The site on this thioesterase posed a mixed chemical problem: a binder had to satisfy the backbone hydrogen-bonding groups of an exposed strand, cover nonpolar side chains on that strand and the adjacent helix, and accommodate charged residues nearby. All structures and outcomes below were computed, and however plausible, they remain untested by experiment.

Target sequence: MGHMNVQFYIAAFDQSLWHLMATAGYSAAWIAERQEGWADRRYEIDFRRELPVGSLFEIRSAVVKAGRTSLSTRHVLTDRADGALCAELFAVSVYFDLARRQALALPDAVRSGALALAESRAGLQSANPKGY

Starting 70-residue minibinder: MLTPSQERALERLRAALDEARERGELAEPVLLEPRPGSPFVAAAYRLVSPDDPEVRVLFAIADRDAPAYR

Folding the sequences together gives this model.
């Protein structure tokens, strides 16, 4: 098997999504301390080009929309060697009370940080959010 | 314990980080994987560019072949 499988792409996208949320101001410690986390509502992935095992790649992540309880995000995976678009994720993540199993409003700091990470007009304009 | 594929990936990562520095980009390590059982990654680095506020993460892809050695 000389190529990355679907599981590998999903793991990389999940890690990038987690880093985007952390950059916006969410702390993974809040899972244990506050029982506050994220529920995946929607993942839409386009696979465009295979990546060989041993490849170096970059995921560029941006916020598309910050709702009251949710973030819509876009993540573009490119091969570092030539910049080729290999895969793209559009995700909707819902802020969540893990103990009560219900949606929560985004904390103000997270909402403000997410809005500061809004999509730039040049970098991700070619990828339209599907149904959002 | 690193496999030969992982060592090669780390060499490629180091070269990419040097190249980013030469272009004036900063690289910050991103240390945690958010999910248990992830199939990849010895290292990931957030790239910070003066002109680009977007979150960019550079990943070194590790070979997933079984490390039936050590």
């Amino acid at each position: 098997m000389g190529h990355m499988n679907v599981q590998f792409y999903i793991a990389a996208f999940d890690q990038s999504l987690w880093h985007l949320m952390a950059t916006a101001g969410y702390s993974a410690a809040w899972i244990a301390e506050r029982q506050e986390g994220w529920a995946d509502r929607r993942y839409e992935i386009d696979f465009r080009r295979e990546l060989p095992v041993g490849s170096l790649f970059e995921i560029r992540s941006a916020v598309v929309k910050a709702g009251r309880t949710s973030l819509s995000t876009r993540h573009v995976l490119t091969d570092r060697a030539d910049g080729a678009l290999c895969a793209e994720l559009f995700a909707v993540s819902v802020y969540f009370d893990l103990a009560r199993r219900q949606a929560l409003a985004l904390p103000d700091a997270v909402r403000s940080g997410a809005l500061a990470l809004a999509e730039s007009r040049a970098g991700l304009q070619s990828a339209n959010p599907k149904g959002y | 314990m690193l496999t030969p594929s992982q060592e090669r990936a780390l060499e490629r990562l180091r070269a990419a980080l040097d190249e980013a520095r030469e272009r004036g980009e900063l690289a910050e390590p991103v240390l945690l994987e958010p999910r248990p059982g992830s199939p990849f990654v010895a290292a990931a680095y957030r790239l910070v560019s003066p002109d680009d506020p977007e979150v960019r993460v550079l990943f070194a892809i590790a070979d997933r072949d079984a490390p039936a050695y050590r």

Initially, the binder's third strand and preceding loop paired with target residues 55–61, while its first helix met target Gly54 and Leu56. Each variant was built on and compared with the incumbent, the best design up to that point.

## Variant 1: R35K+I61V

R35K+I61V ranked level with the starting design. Binder loop residue Arg35 had only grazed target Asp14, and lysine found no stable partner. On the third strand, the shorter Val61 kept target Phe8 and Phe57 but lost Met4, and its backbone hydrogen bond moved from target Ser55 to Gly54.

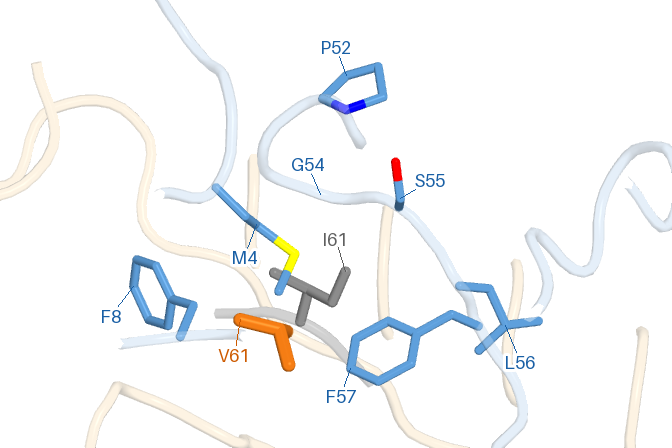
I61V near target Met4, Phe8 and Phe57, with the old side chain gray, the new one orange and target residues blue. In every panel, a dashed line is a polar contact in that particular model; some don't hold up in repeat predictions, and the text doesn't count them.

## Variant 2: I61L

I61L left the ranking essentially unchanged. Binder Ile61 had packed against target Met4, Phe8 and Phe57, but the leucine variant could not be placed reliably, so its contacts offered no explanation.

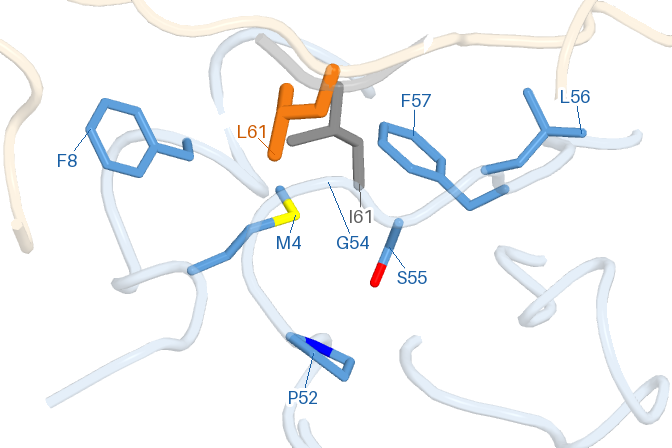
I61L beside target Met4, Phe8 and Phe57.

## Variant 3: E54R

E54R performed comparably to the incumbent in silico. In the binder loop, a salt bridge to target Arg60 gave way to neighboring positive charges, and packing on target Ala62 disappeared. The ion pair apparently contributed little.

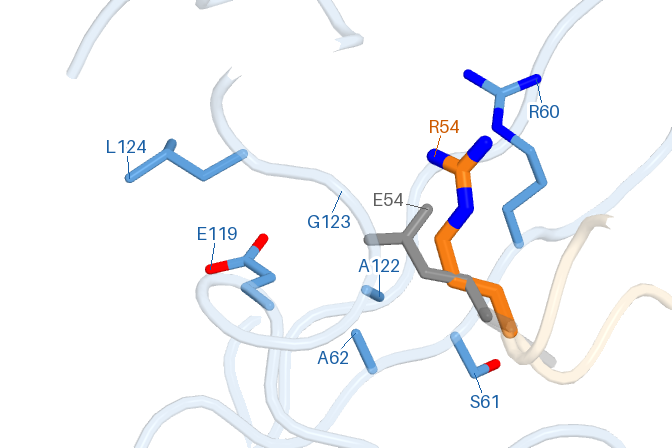
E54R near target Arg60, Ser61 and Ala62.

## Variant 4: P34A

P34A was not expected to alter affinity. Neither residue at this binder loop position held a lasting contact, although binder Arg12 gained packing on target Leu56.

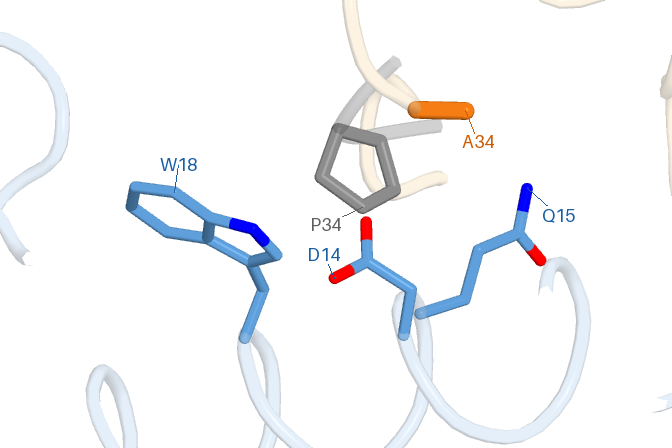
P34A with target Asp14, Gln15 and Trp18.

## Variant 5: R23K

With R23K, the modelled interface neither improved nor deteriorated. Arg23, on the binder's first helix, had lain near the similarly charged target Arg80; lysine made no persistent contact.

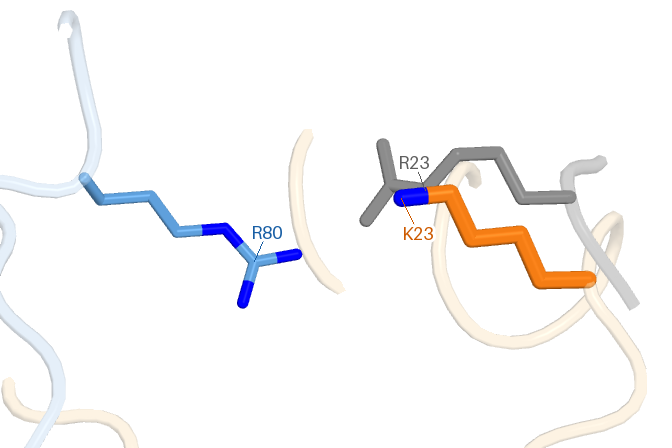
R23K and target Arg80.

## Variant 6: R23Q

R23Q also ranked alongside the incumbent. Glutamine removed the charge, and binder Ala9 and Arg46 gained packing on target Gly54 and His19, respectively. Any repulsion from target Arg80 therefore seemed minor.

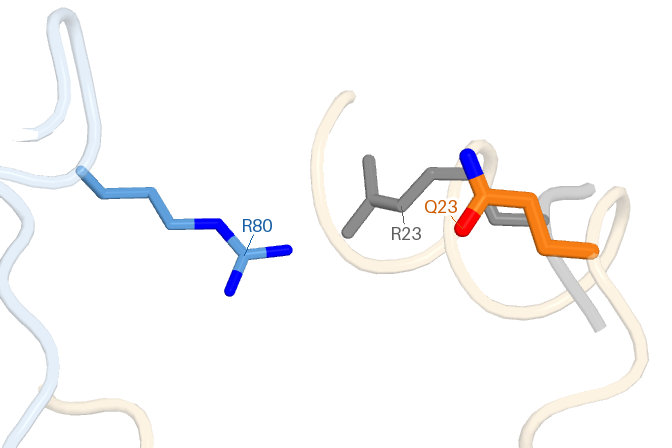
R23Q and target Arg80.

## Variant 7: L32G

L32G made no appreciable difference in silico. Binder loop residue Leu32 had merely brushed target Gln15, so removing its side chain presumably sacrificed little.

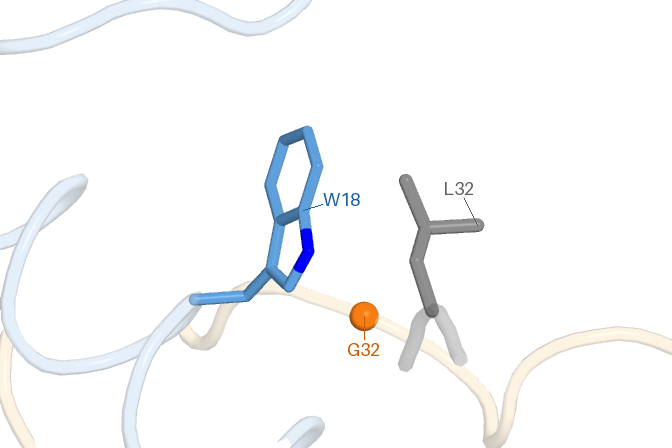
L32G near target Trp18.

## Variant 8: V55Y+V57K

V55Y+V57K underperformed in silico. Binder Val55 had nestled against target Leu20, Thr23 and Leu117, and the backbones of Val55 and Val57 had bonded to target Ser61 and Ile59, respectively. No dependable pose emerged. A bulky ring or a charge may have disrupted this largely nonpolar stretch, but their effects could not be separated.

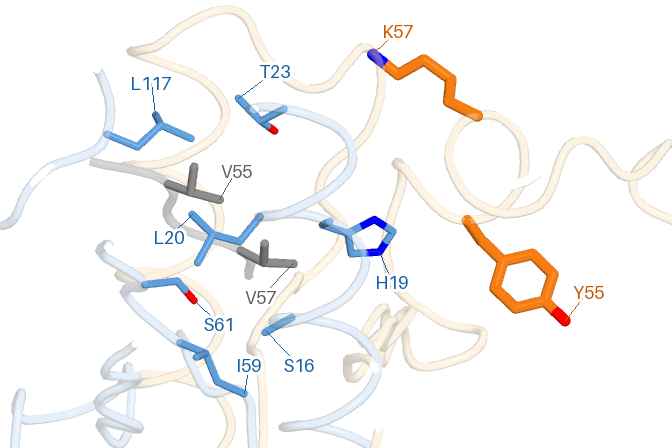
V55Y+V57K laid onto the earlier design's pose, with target His19, Leu20, Thr23 and Ile59.

## Variant 9: R35A

The ranking held steady with R35A. The binder loop exchanged a glancing contact with target Asp14 for one with Gln7, suggesting a peripheral position.

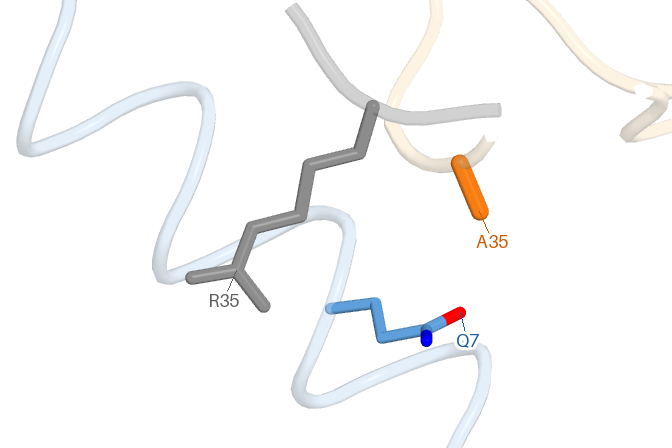
R35A near target Gln7, with the old binder laid onto the new pose.

## Variant 10: R56M

R56M left predicted affinity about the same. On the binder's third strand, methionine preserved packing against target Glu58 and Arg60. Losing the salt bridge to Glu58 may have been offset by relieving repulsion from target Arg60 and Arg80.

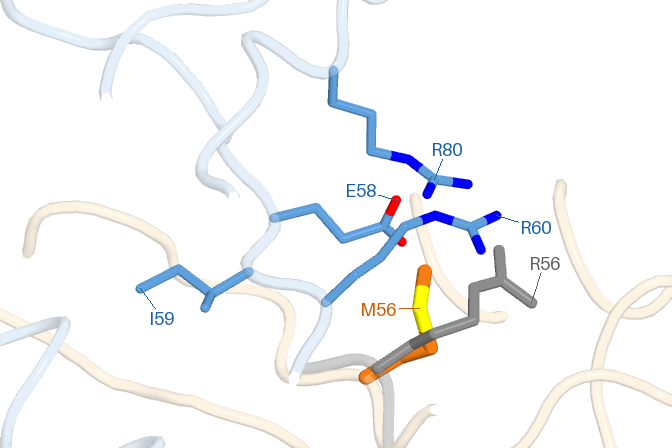
R56M among target Glu58, Arg60 and Arg80.

## Variant 11: L47K+F59L

L47K+F59L matched the incumbent in silico. On the binder's second strand, Lys47 lacked leucine's faint contacts with target Glu58 and Arg80. On the third, Leu59 retained target Phe57 and Ile59 but no longer reached Ala12 or Gln15. The pose shifted, and binder Tyr45 gained a hydrogen bond to target Glu58. The starting design remained the incumbent.

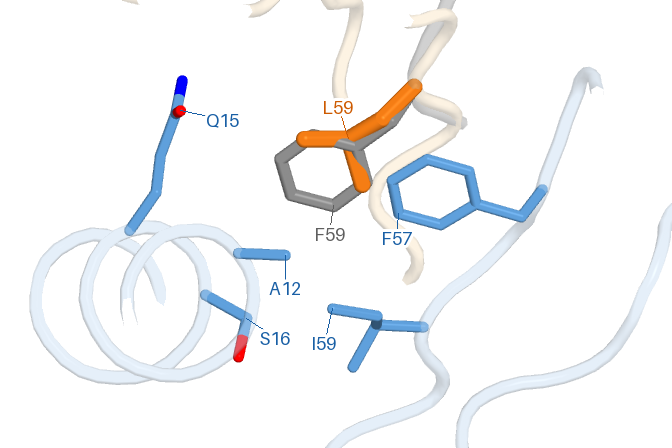
F59L with target Ala12, Gln15, Phe57 and Ile59.

## Variant 12: F40Y+F59V

F40Y+F59V ranked far higher and became the incumbent. Binder residue 40, on the second strand, switched from target Phe8 to Val53. Binder Val59 now packed on Phe8, gave up target Ala12, Gln15 and Ile59, and retained both packing and backbone bonding with target Phe57.

Binder Ser5, Ala9 and Arg12 gained contacts with target Val53, Gly54 and Leu56, respectively, while binder Arg56 lost its salt bridge. A compact, strand-favoring valine may have let the binder seat more closely, although this comparison could not apportion credit between the substitutions.

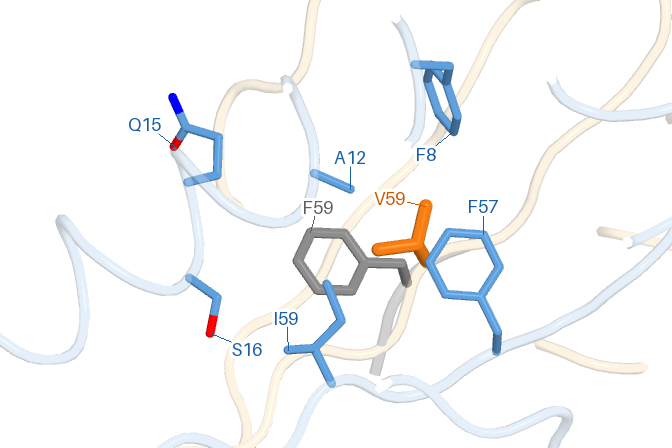
F59V with target Phe8, Ala12, Gln15 and Phe57.

## Variant 13: L13Y

The modelled interface deteriorated sharply with L13Y. Leu13, on the binder's first helix, had packed against target Leu56, whereas the variant had no reliable pose. Tyrosine was possibly too large or polar for this aliphatic contact.

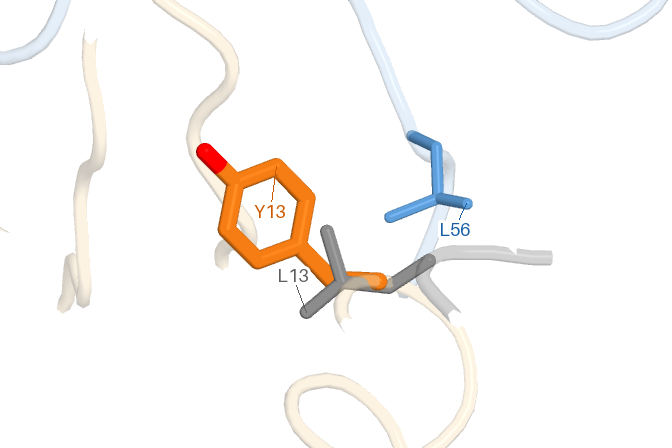
L13Y beside target Leu56.

## Variant 14: V55P

V55P outperformed the incumbent in silico and replaced it. Like valine, binder Pro55 packed against target His19, Leu20, Thr23 and Ser61, and it also reached Leu117. The backbone bond to Ser61 survived, since proline can still accept a hydrogen bond through its carbonyl. Its ring may have stiffened the loop in a suitable shape. Elsewhere, binder Leu47 gained a backbone hydrogen bond to target His19, while binder Arg46 lost its bond to Thr23.

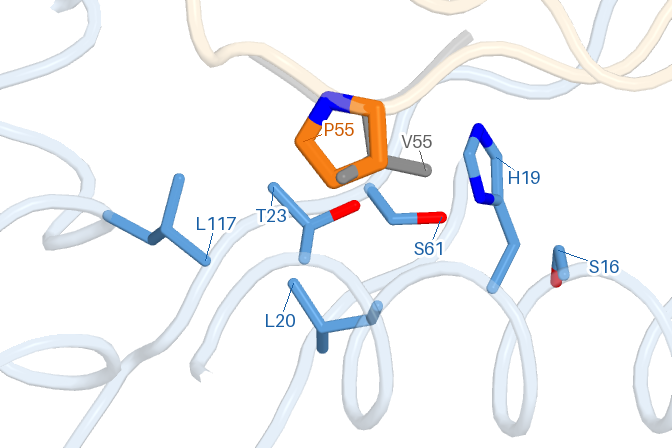
V55P against target His19, Leu20, Thr23 and Leu117.

## Variant 15: D63Y

D63Y was expected to reduce affinity substantially. On the binder's third strand, tyrosine packed on target Val53, which aspartate had only skimmed. However, binder Ser5 and Arg8 lost their contacts with target Val53 and Gly54, suggesting that the ring displaced the binder's first helix.

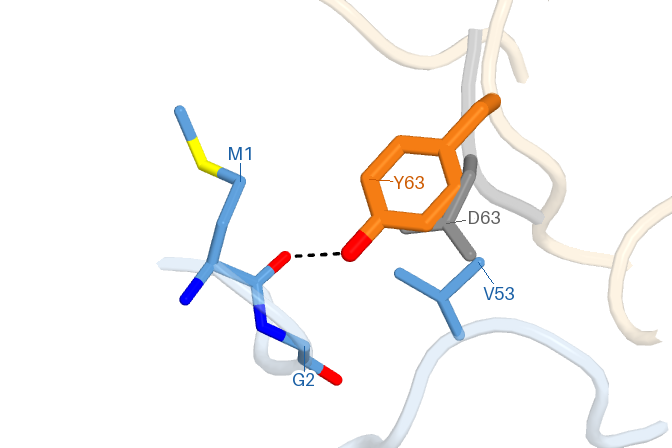
D63Y near target Met1, Gly2 and Val53.

## Variant 16: V59Y

V59Y ranked far lower. Binder Val59 had combined packing on target Phe8 with backbone bonding to Phe57; with tyrosine, the complex could not be modelled with confidence. Phenylalanine had fitted here in the starting design, so the hydroxyl, or a return of bulk to the adjusted interface, may have been responsible.

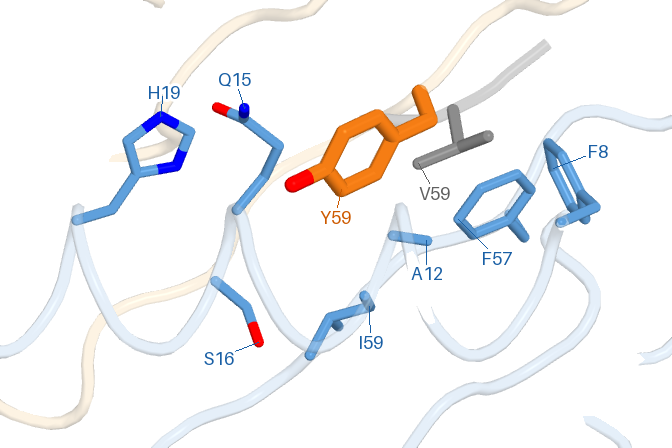
V59Y with target Phe8, Ala12, Gln15 and Phe57.

## Variant 17: L58D

L58D markedly underperformed in silico. Binder Leu58 had rested against target Glu58 and Arg80, and the variant's placement was uncertain. Aspartate, a poor strand former, probably sacrificed this packing and may have repelled the glutamate, despite the nearby arginine.

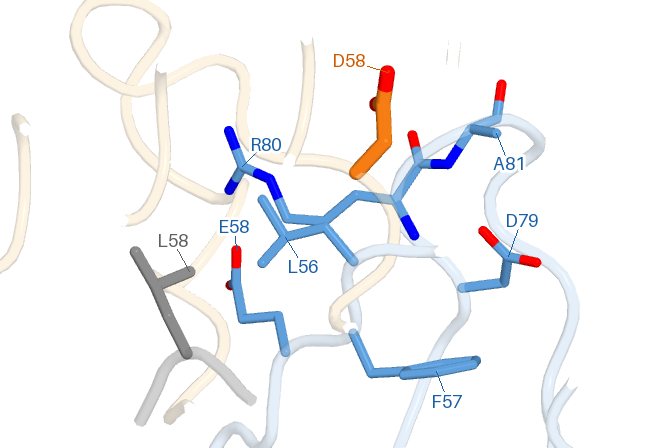
L58D laid onto the earlier design's pose, with target Leu56, Glu58 and Arg80.

## Variant 18: V48T

V48T improved the modelled interface and was carried forward. On the binder's second strand, threonine added a hydroxyl while preserving valine's branched shape. Both residues only grazed target His19, so the contacts did not explain the gain.

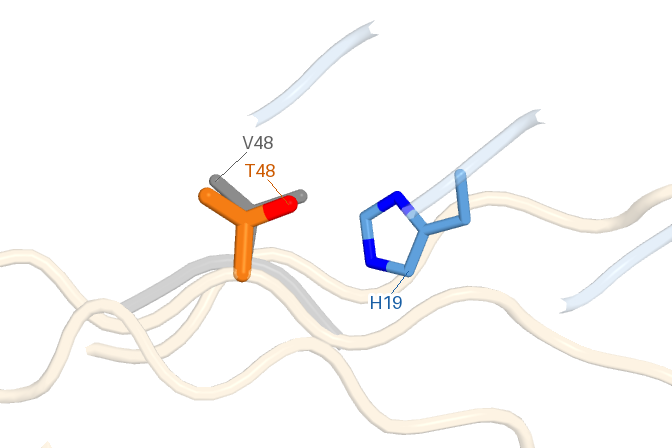
V48T near target His19.

## Variant 19: Y40F

Y40F ranked on a par with the incumbent, which was retained. Binder Phe40 kept target Val53 but lost Met4. The hydroxyl thus seemed dispensable, pointing to F59V as the likelier source of the earlier joint gain, although this reversion was made in a later background.

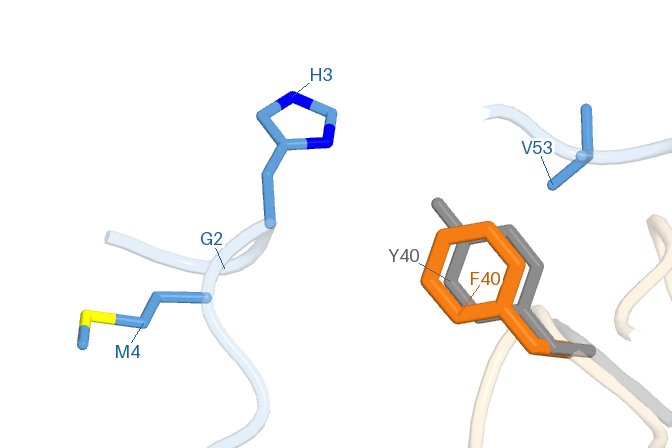
Y40F near target Met4 and Val53.

## What the predictions favored

The best design carried F40Y+V48T+V55P+F59V. It ranked far above the starting design, and its interface was predicted with confidence.

Final sequence: MLTPSQERALERLRAALDEARERGELAEPVLLEPRPGSPYVAAAYRLTSPDDPEPRVLVAIADRDAPAYR

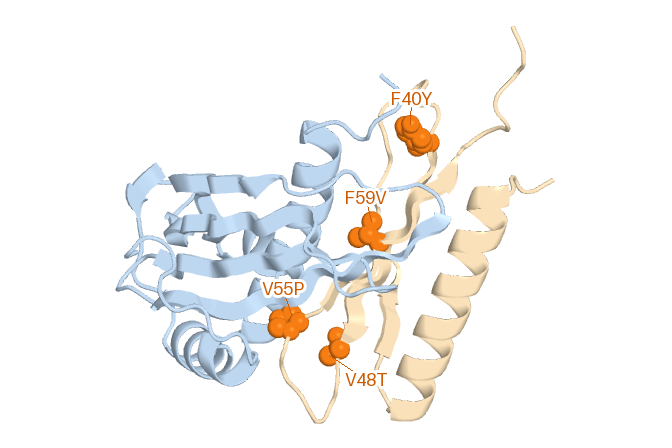
The final complex, with the target pale blue, the binder pale orange and side chains differing from the start as orange spheres.

The predictions favored a binder whose residues 55, 57, 59 and 61 formed backbone hydrogen bonds along the target's strand edge and presented compact nonpolar side chains. Proline suited binder position 55, against target Leu20 and Thr23, and valine suited position 59, against target Phe8. Binder Val57 lay against target Ser16 and His19, while isoleucine, or apparently valine, at position 61 covered target Phe8 and Phe57.

Around this core, the models favored binder Leu13 against target Leu56, binder Leu58 against target Glu58 and Arg80, and either aromatic residue tested at position 40 against target Val53. Threonine was preferred at binder position 48 for unclear reasons.

The charge changes tried at binder positions 23, 35, 54 and 56 mattered little. The substitutions to avoid, according to the predictions, were tyrosine at binder position 13, 59 or 63, aspartate at 58, and tyrosine at 55 combined with lysine at 57.